# Side-chain swaps in a minibinder against NagJ

The target is O-GlcNAcase NagJ from Clostridium perfringens.

Target sequence: MGSSHHHHHHSSGLVPRGSHMASKLKEAAEVTGSVSLEALEEVQVGENLEVGVGIDELVNAEAFAYDFTLNYDENAFEYVEAISDDGVFVNAKKIEDGKVRVLVSSLTGEPLPAKEVLAKVVLRAEAKAEGSNLSVTNSSVGDGEGLVHEIAGTEKTVNIIEGTS

Starting binder: SPEARLEAMFRLLELLMERYLNMSAEEENTPEFKEARADVFRVTRDIMRFLRAHPGIRTGPYIRRFRRRQRQ

The predicted pose of the binder on its target:
Amino acid sequence: MGSSHHHHHHSSGLVPRGSHMASKLKEAAEVTGSVSLEALEEVQVGENLEVGVGIDELVNAEAFAYDFTLNYDENAFEYVEAISDDGVFVNAKKIEDGKVRVLVSSLTGEPLPAKEVLAKVVLRAEAKAEGSNLSVTNSSVGDGEGLVHEIAGTEKTVNIIEGTS
Amino acid sequence: SPEARLEAMFRLLELLMERYLNMSAEEENTPEFKEARADVFRVTRDIMRFLRAHPGIRTGPYIRRFRRRQRQ
């Protein structure tokens, strides 16, 4: 079918059905986004590392809730707490050594912002490690209809160094 | 009253969050886990919609109480 904008003749042989078809295609549009994971590349034993987690760009939805699991080496780090940076609400629980479940909520009627850090998970470095892995799994957003959209996680590494000695 | 209804929704959210956050690592990816997460997201939506329908309602007292309870 050839397409053209605006048929100005009385001919209806190529009359667009764009509004109905566009609505059907828009209903099938996929929600996409990506997890941001920010942390310093290095931390000393005995010091805290702030691990920032957020959503980089979210397409075809607004987020009102976001949850994720942060995975870390339980021999390298000890979980301290999860905190929010900008007045979003954070609830978290260490569900086993090396695994923290985090829920981020907007309880204000406004969507969560799409930004690199929505929550910080604070870990204390416990032992020297080279290339200690941090990963985000089970990441999902809740949209304005209450629907769950799973978002692919990510990972990075951190070096834990001895201070003096 | 709208305030009483909001309080009830926050209490429900607290219960659902507690259930969800306390599920074990072994329960991840089970249907029960996915349902618990979905329940939290649905009540979050309900609160959002309620706040948009009542733009003058004060939320600070509920938010402060909610945060204090979650820390303990």

All structures and binding effects described here are computed predictions, not measurements.

## E28W and R49Y

The binder's loop residue E28 forms salt bridges with target K99 and R101, and R49 in helix 2 pairs with target E145. What happens when both become aromatic?

Predicted affinity decreases, so the starting design remains the reference, the best design so far. W28 rests against target T69, I95 and N138, while Y49 hydrogen-bonds to the G144 backbone. These contacts probably fail to repay the lost charge pairs.

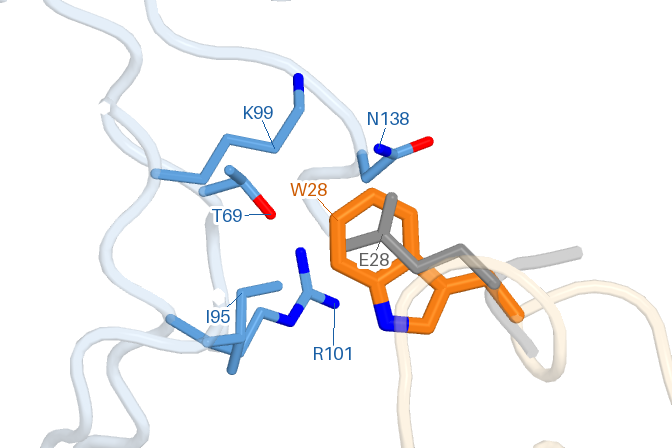
E28W near target K99, R101 and N138, with the old side chain gray, the new one orange and target residues blue. Here and below, any dashes link polar atoms that lie close in one sampled model; some don't hold up in repeat predictions, and the text doesn't count them.

## M17S and Q70E

M17 in helix 1 touches target L103, and Q70 in helix 3 grazes target N91. How do serine and glutamate fare?

The pair is predicted to be tolerated, leaving the reference in place. S17 meets target F89 and hydrogen-bonds to N91, which E70 also touches, perhaps offsetting the lost hydrophobic contact.

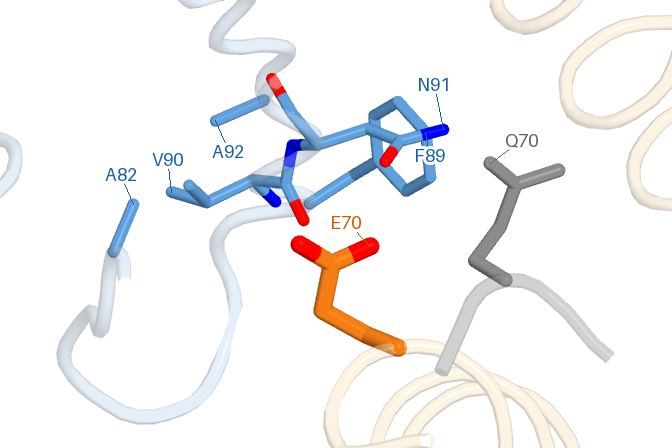
Q70E beside target F89, N91 and A92.

## R45F, R49I and F66M

Binder R45 and R49 both engage target E145, while F66 in helix 3 leans on target L107. What follows from three nonpolar replacements?

Predicted affinity holds steady, and the reference stays. F45 lies along target G144, E145 and G146, I49 has no lasting contact, and M66 meets target F89. The R49 salt bridge appears dispensable here.

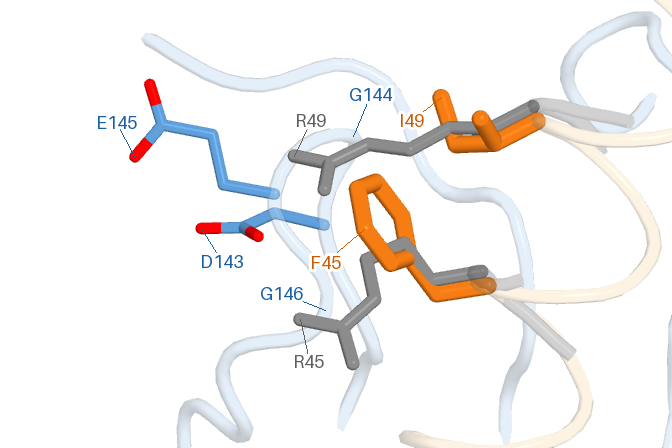
R45F and R49I by target G144, E145 and G146.

## L13V, M23E and R67W

L13 touches target L107, the M23 backbone bonds to target R101, and R67 bonds to the target's V88 backbone. How does changing all three play out?

The variant is predicted to be tolerated but is not kept. V13 loses contact, E23 retains the backbone bond, and W67 spreads over target V88, F89, L107 and T108, possibly compensating for the shorter valine.

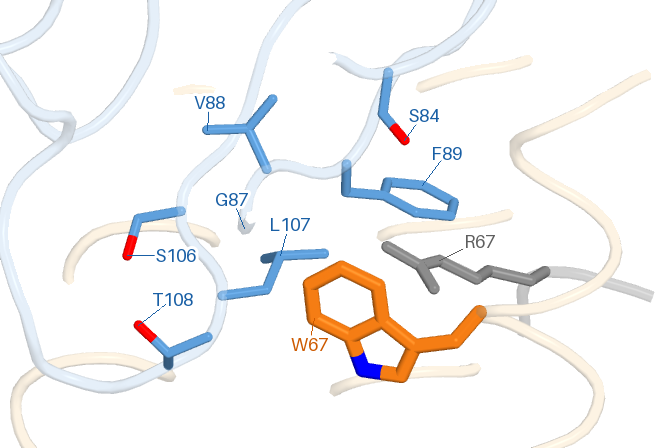
R67W among target V88, F89, L107 and T108.

## M48K and F66Q

M48 in helix 2 sits against target F64, G109 and G144, and F66 against target L107. What do polar side chains do here?

Predicted affinity hardly moves, and the reference stands. K48 keeps those neighbours and hydrogen-bonds to the target's G144 backbone, while Q66 meets target F89. Lysine's hydrocarbon stem plausibly substitutes for methionine.

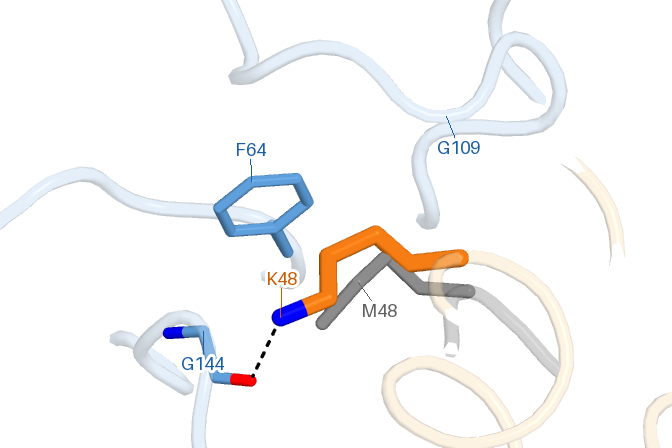
M48K with target F64, G109 and G144.

## M48K, L51V and R68A

M48 touches target F64, L51 covers target T108 and G109, and R68 has no stable partner. What comes of this combination?

It is predicted to be tolerated, without displacing the reference. K48 again bonds to the target's G144 backbone, V51 reaches only target G109, and A68 stays free. Covering T108 seems optional.

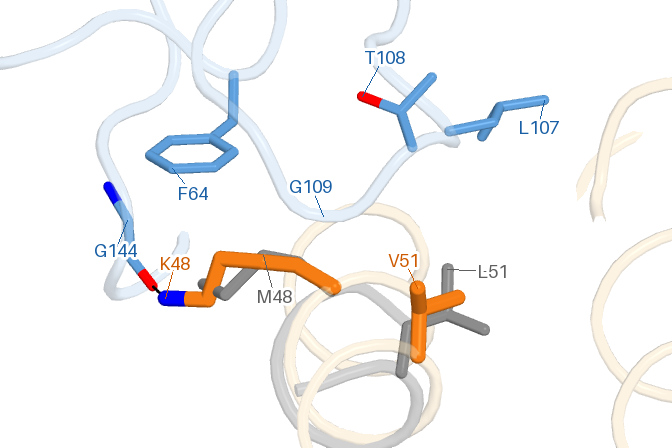
M48K and L51V near target F64, T108, G109 and G144.

## Y20H and F66L

Y20 in helix 1 hydrogen-bonds to target D67 and lies against R101, while F66 touches target L107. What is the effect of two smaller residues?

Predicted affinity increases, and this variant becomes the reference. H20 preserves the bond to target D67 and its backbone bond to R101, and now touches L103. Binder L66 and M17 meet target F89, and L21 gains target A92 and L103. Smaller side chains may seat the helices better on the strands, though neither swap is tested alone.

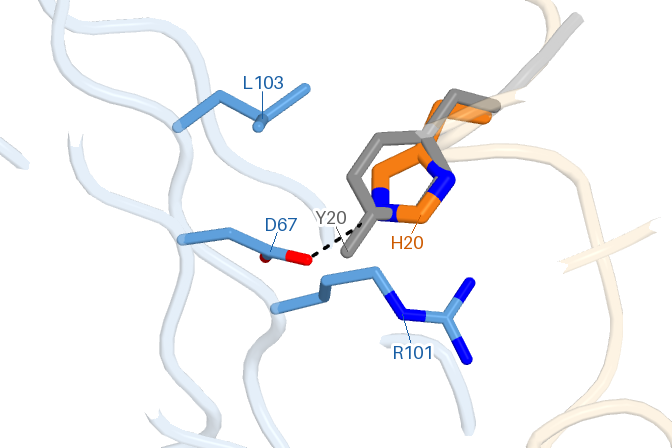
Y20H with target D67, R101 and L103.

## F33E and R37N

In helix 2, F33 rests on target R101, and R37 bonds to target S140 and pairs with E150. How do glutamate and asparagine compare?

Predicted affinity is about the same, so neither is kept. E33 forms a salt bridge with target R101 but approaches the like-charged D67. N37 bonds to target D67 and S140 while giving up E150. Gains and losses may cancel.

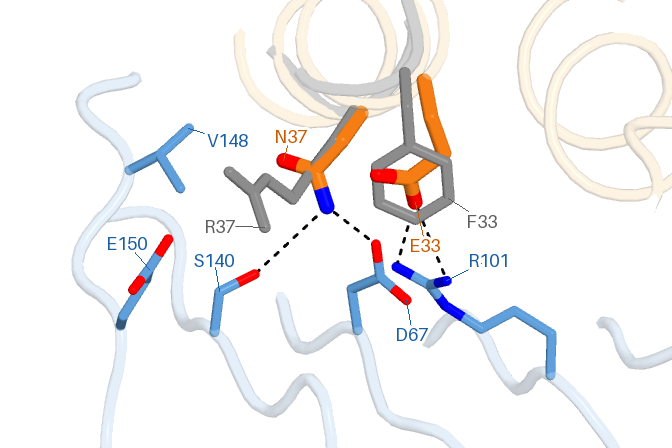
R37N and F33E near target D67, R101, S140 and E150.

## L21F and Q70E

L21 nestles among target N91, A92, K93, R101 and L103, and Q70 now bonds to target V90 and N91. What do a ring and an acid change?

Together they are predicted to be tolerated, and the reference is unchanged. F21 touches the same residues, suggesting room for a ring, while E70 bonds to the target's A92 backbone.

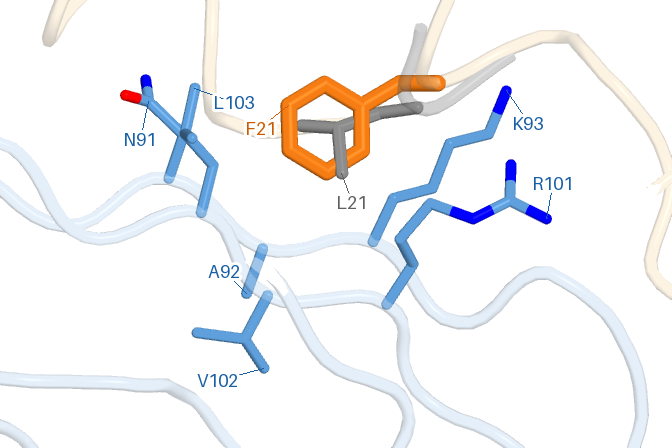
L21F among target N91, K93, R101 and L103.

## F41E, R49N and R67N

F41 in helix 2 covers a target patch including A65, D67, V141, G142 and V148. R49 and R67 pair with target E145 and D86. What happens when all three change?

Predicted affinity decreases sharply. E41 touches only target G142, N49 loses contact, and N67 bonds to target S84, V88 and V90. The likeliest cause is trading a well-packed ring for a negative charge near target D67, although the other swaps may contribute.

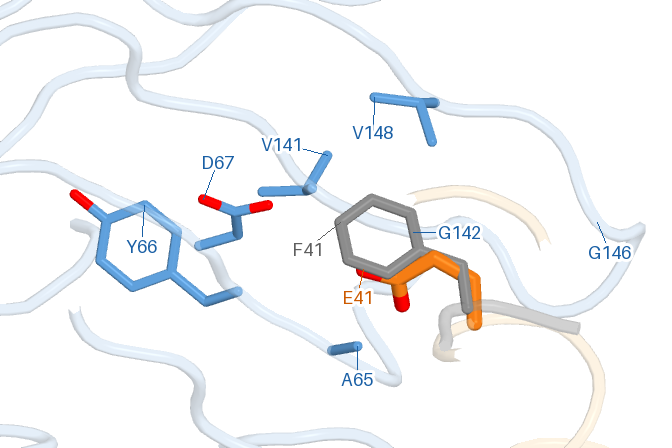
F41E over target A65, D67, G142 and V148.

## M23L and R45Q

The backbone of loop residue M23 bonds to target R101. R45 lies along target E145 and G146, bonding to the E145 backbone. How do leucine and glutamine perform?

This pair is predicted to be damaging. L23 keeps its bond, but Q45 shifts to target F64, D143 and G144, and binder R49 loses its salt bridge. Leaving target E145 may be the cost, since the tolerated F45 stays against it.

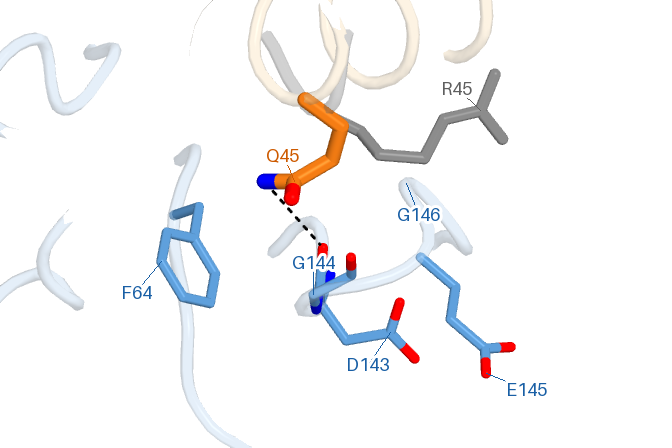
R45Q near target F64, D143 and E145.

## E28Q, R52L and I63D

E28 pairs with target R101, R52 bonds to the target's G109 backbone, and I63 touches target G87 and L107. What results from removing two charges and adding another?

Predicted affinity decreases. Q28 hydrogen-bonds to target T69 and R101 without a salt bridge, while L52 and D63 only skim the target. Any of these losses could matter.

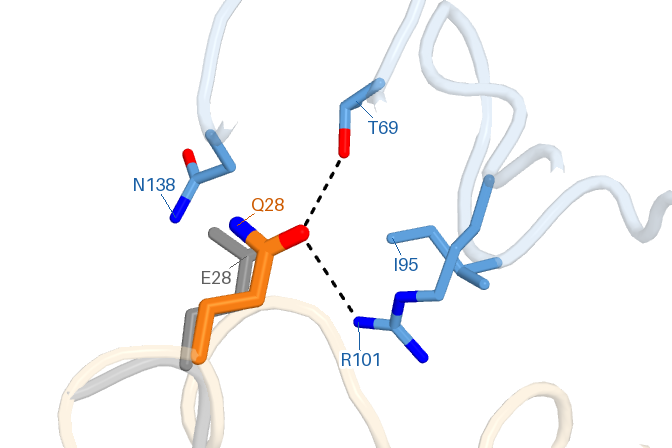
E28Q with target T69, R101 and N138.

## T44V and Q70I

T44 in helix 2 touches target F64 and A65 and bonds to S105, while Q70 bonds to target V90 and N91. What if both become nonpolar?

The swaps are predicted to be tolerated, and the reference holds. V44 contacts target F64 and S105, and I70 contacts target N91, so the lost hydrogen bonds seem replaceable.

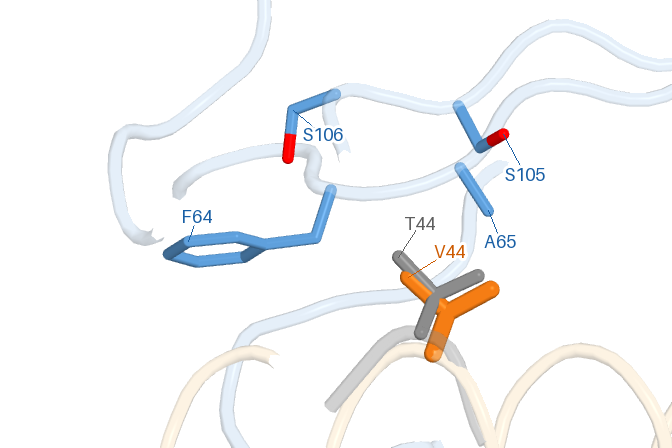
T44V beside target F64, A65 and S105.

## T44V, M48K and Q70L

T44 and M48 both touch target F64, and Q70 engages target F89, V90 and N91. How does this trio fare?

It is predicted to be advantageous, and all three swaps join the reference. V44 rests on target F64, K48 adds a bond to the target's G144 backbone, and L70 covers target F89 and N91. T44V and M48K each appear in earlier neutral variants, so the gain may come from L70 or from the combination.

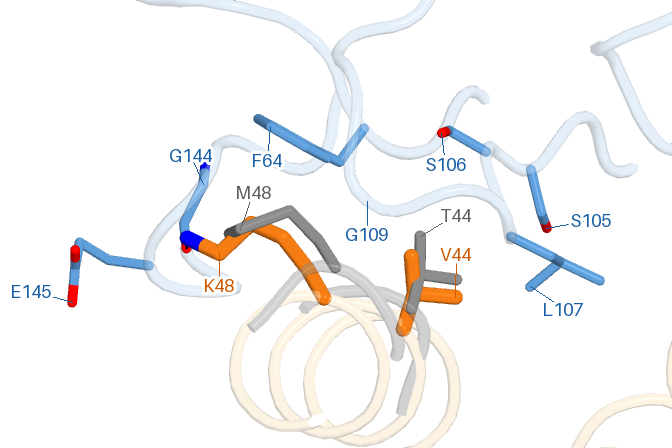
M48K and T44V near target F64, S105, G109 and G144.

## F41W and I63E

F41 spans the target strands around A65 and V141, while I63 in helix 3 touches target F89 and L107. What do a larger ring and an acid bring?

Predicted affinity decreases. W41 gains target Y66 but loses S140 and V141, and E63 retains only target L107. Tryptophan may fit less neatly, or a charge may suit the hydrophobic neighbours of position 63 poorly.

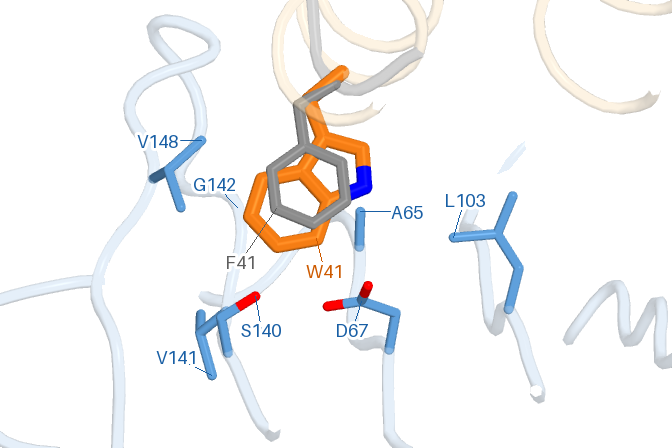
F41W over target A65, D67, V141 and V148.

## V40A, F41Y and R45M

Along helix 2, V40 touches target L103, F41 lies by target D67 and S140, and R45 holds target E145. What follows from swapping all three?

The result is predicted to be damaging. Y41 adds hydrogen bonds to target D67 and S140, but A40 loses contact and M45 leaves target E145. The new bonds apparently cannot repay those losses, or the cost of burying a hydroxyl.

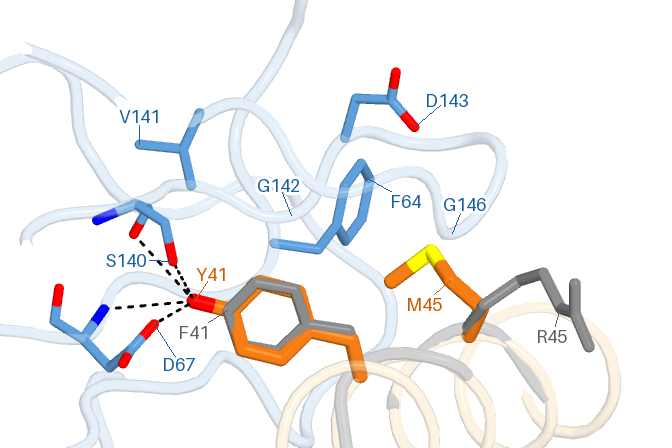
F41Y and R45M near target F64, D67, S140 and G146.

## K34N, R67L and L70I

K34 grazes target E150, R67 touches target F89, and L70 covers target F89 and N91. How does the binder respond to these replacements?

Its predicted affinity decreases. N34 has no stable partner, L67 moves to target L107, and I70 keeps only target F89. These modest changes do not clearly explain the decline.

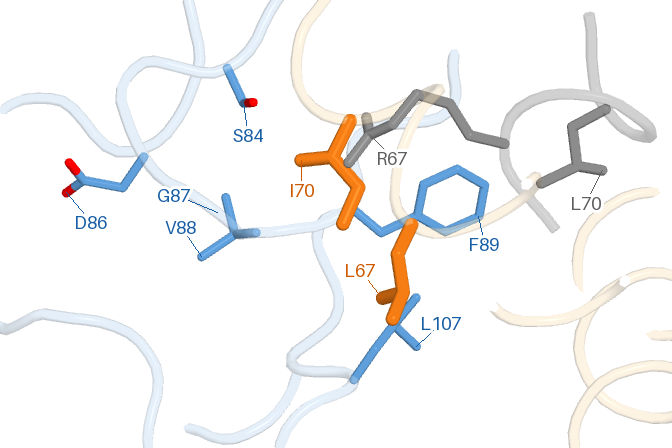
L70I and R67L near target F89 and L107, with the old binder overlaid on the new pose.

## L21F and N22L

At the end of helix 1, L21 touches target N91, A92 and R101, and N22 hydrogen-bonds to target K93. What does more hydrophobic bulk do?

Predicted affinity stays level, and the reference remains. F21 also reaches target K93 and L103, perhaps making up for L22, which only brushes K93.

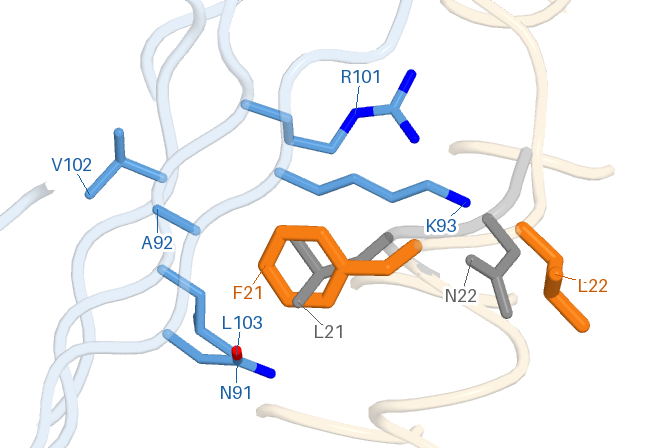
L21F and N22L by target N91, K93 and L103.

## L21F and K48E

L21 sits by target N91 and R101, while K48 touches target F64 and G109 and bonds to the G144 backbone. What happens when the ring accompanies a charge reversal?

The variant is predicted to be severely damaging. The binder adopts a different pose, with F21 against H8 in the target's histidine tag and E48 without a lasting contact. Because L21F is tolerated elsewhere, K48E is the likely cause: glutamate cannot donate lysine's hydrogen bond and may be repelled by target E145.

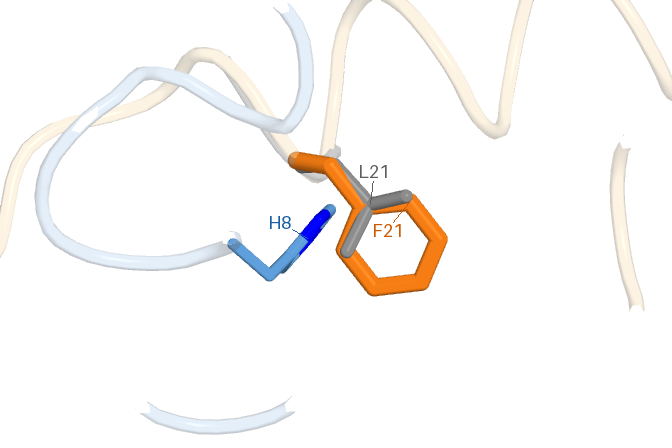
L21F beside target H8, with the old binder overlaid on the new pose.

## What this target wants from a binder

The best design carries Y20H, T44V, M48K, F66L and Q70L. Its predicted binding is far better than that of the start, and its interface is modelled with confidence.

Final binder: SPEARLEAMFRLLELLMERHLNMSAEEENTPEFKEARADVFRVVRDIKRFLRAHPGIRTGPYIRRLRRRLRQ

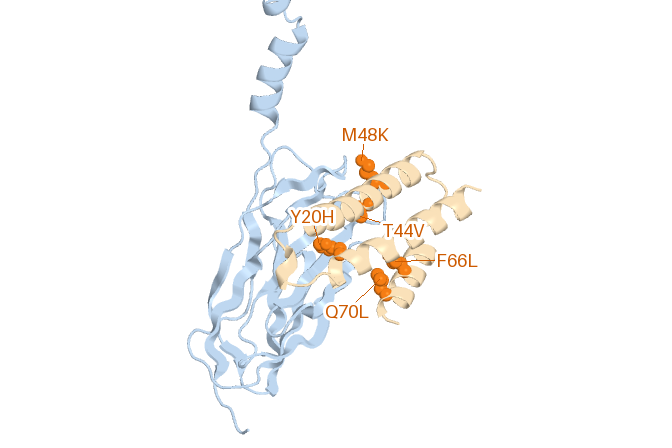
The final complex, with the target pale blue, the binder pale orange and side chains that differ from the start as orange spheres.

The predictions favor phenylalanine at binder position 41, covering the target strands around A65, V141 and V148. Every variant that replaces it fares worse, though always alongside other swaps. Nearby, V40 meets target L103, and valine or threonine at 44 meets target F64. Position 48 suits lysine or methionine, and position 45 a large residue that stays against target E145, such as arginine or phenylalanine.

Around target D67 and R101, the favored binder has a hydrogen-bonding ring at 20, leucine or phenylalanine at 21, and glutamate at 28. In helix 3, hydrophobic I63, L66 and L70 gather on target F89.

The predictions argue most strongly against acids at binder positions 41 and 48, and more tentatively against an acid at 63 or losing the charge at 28.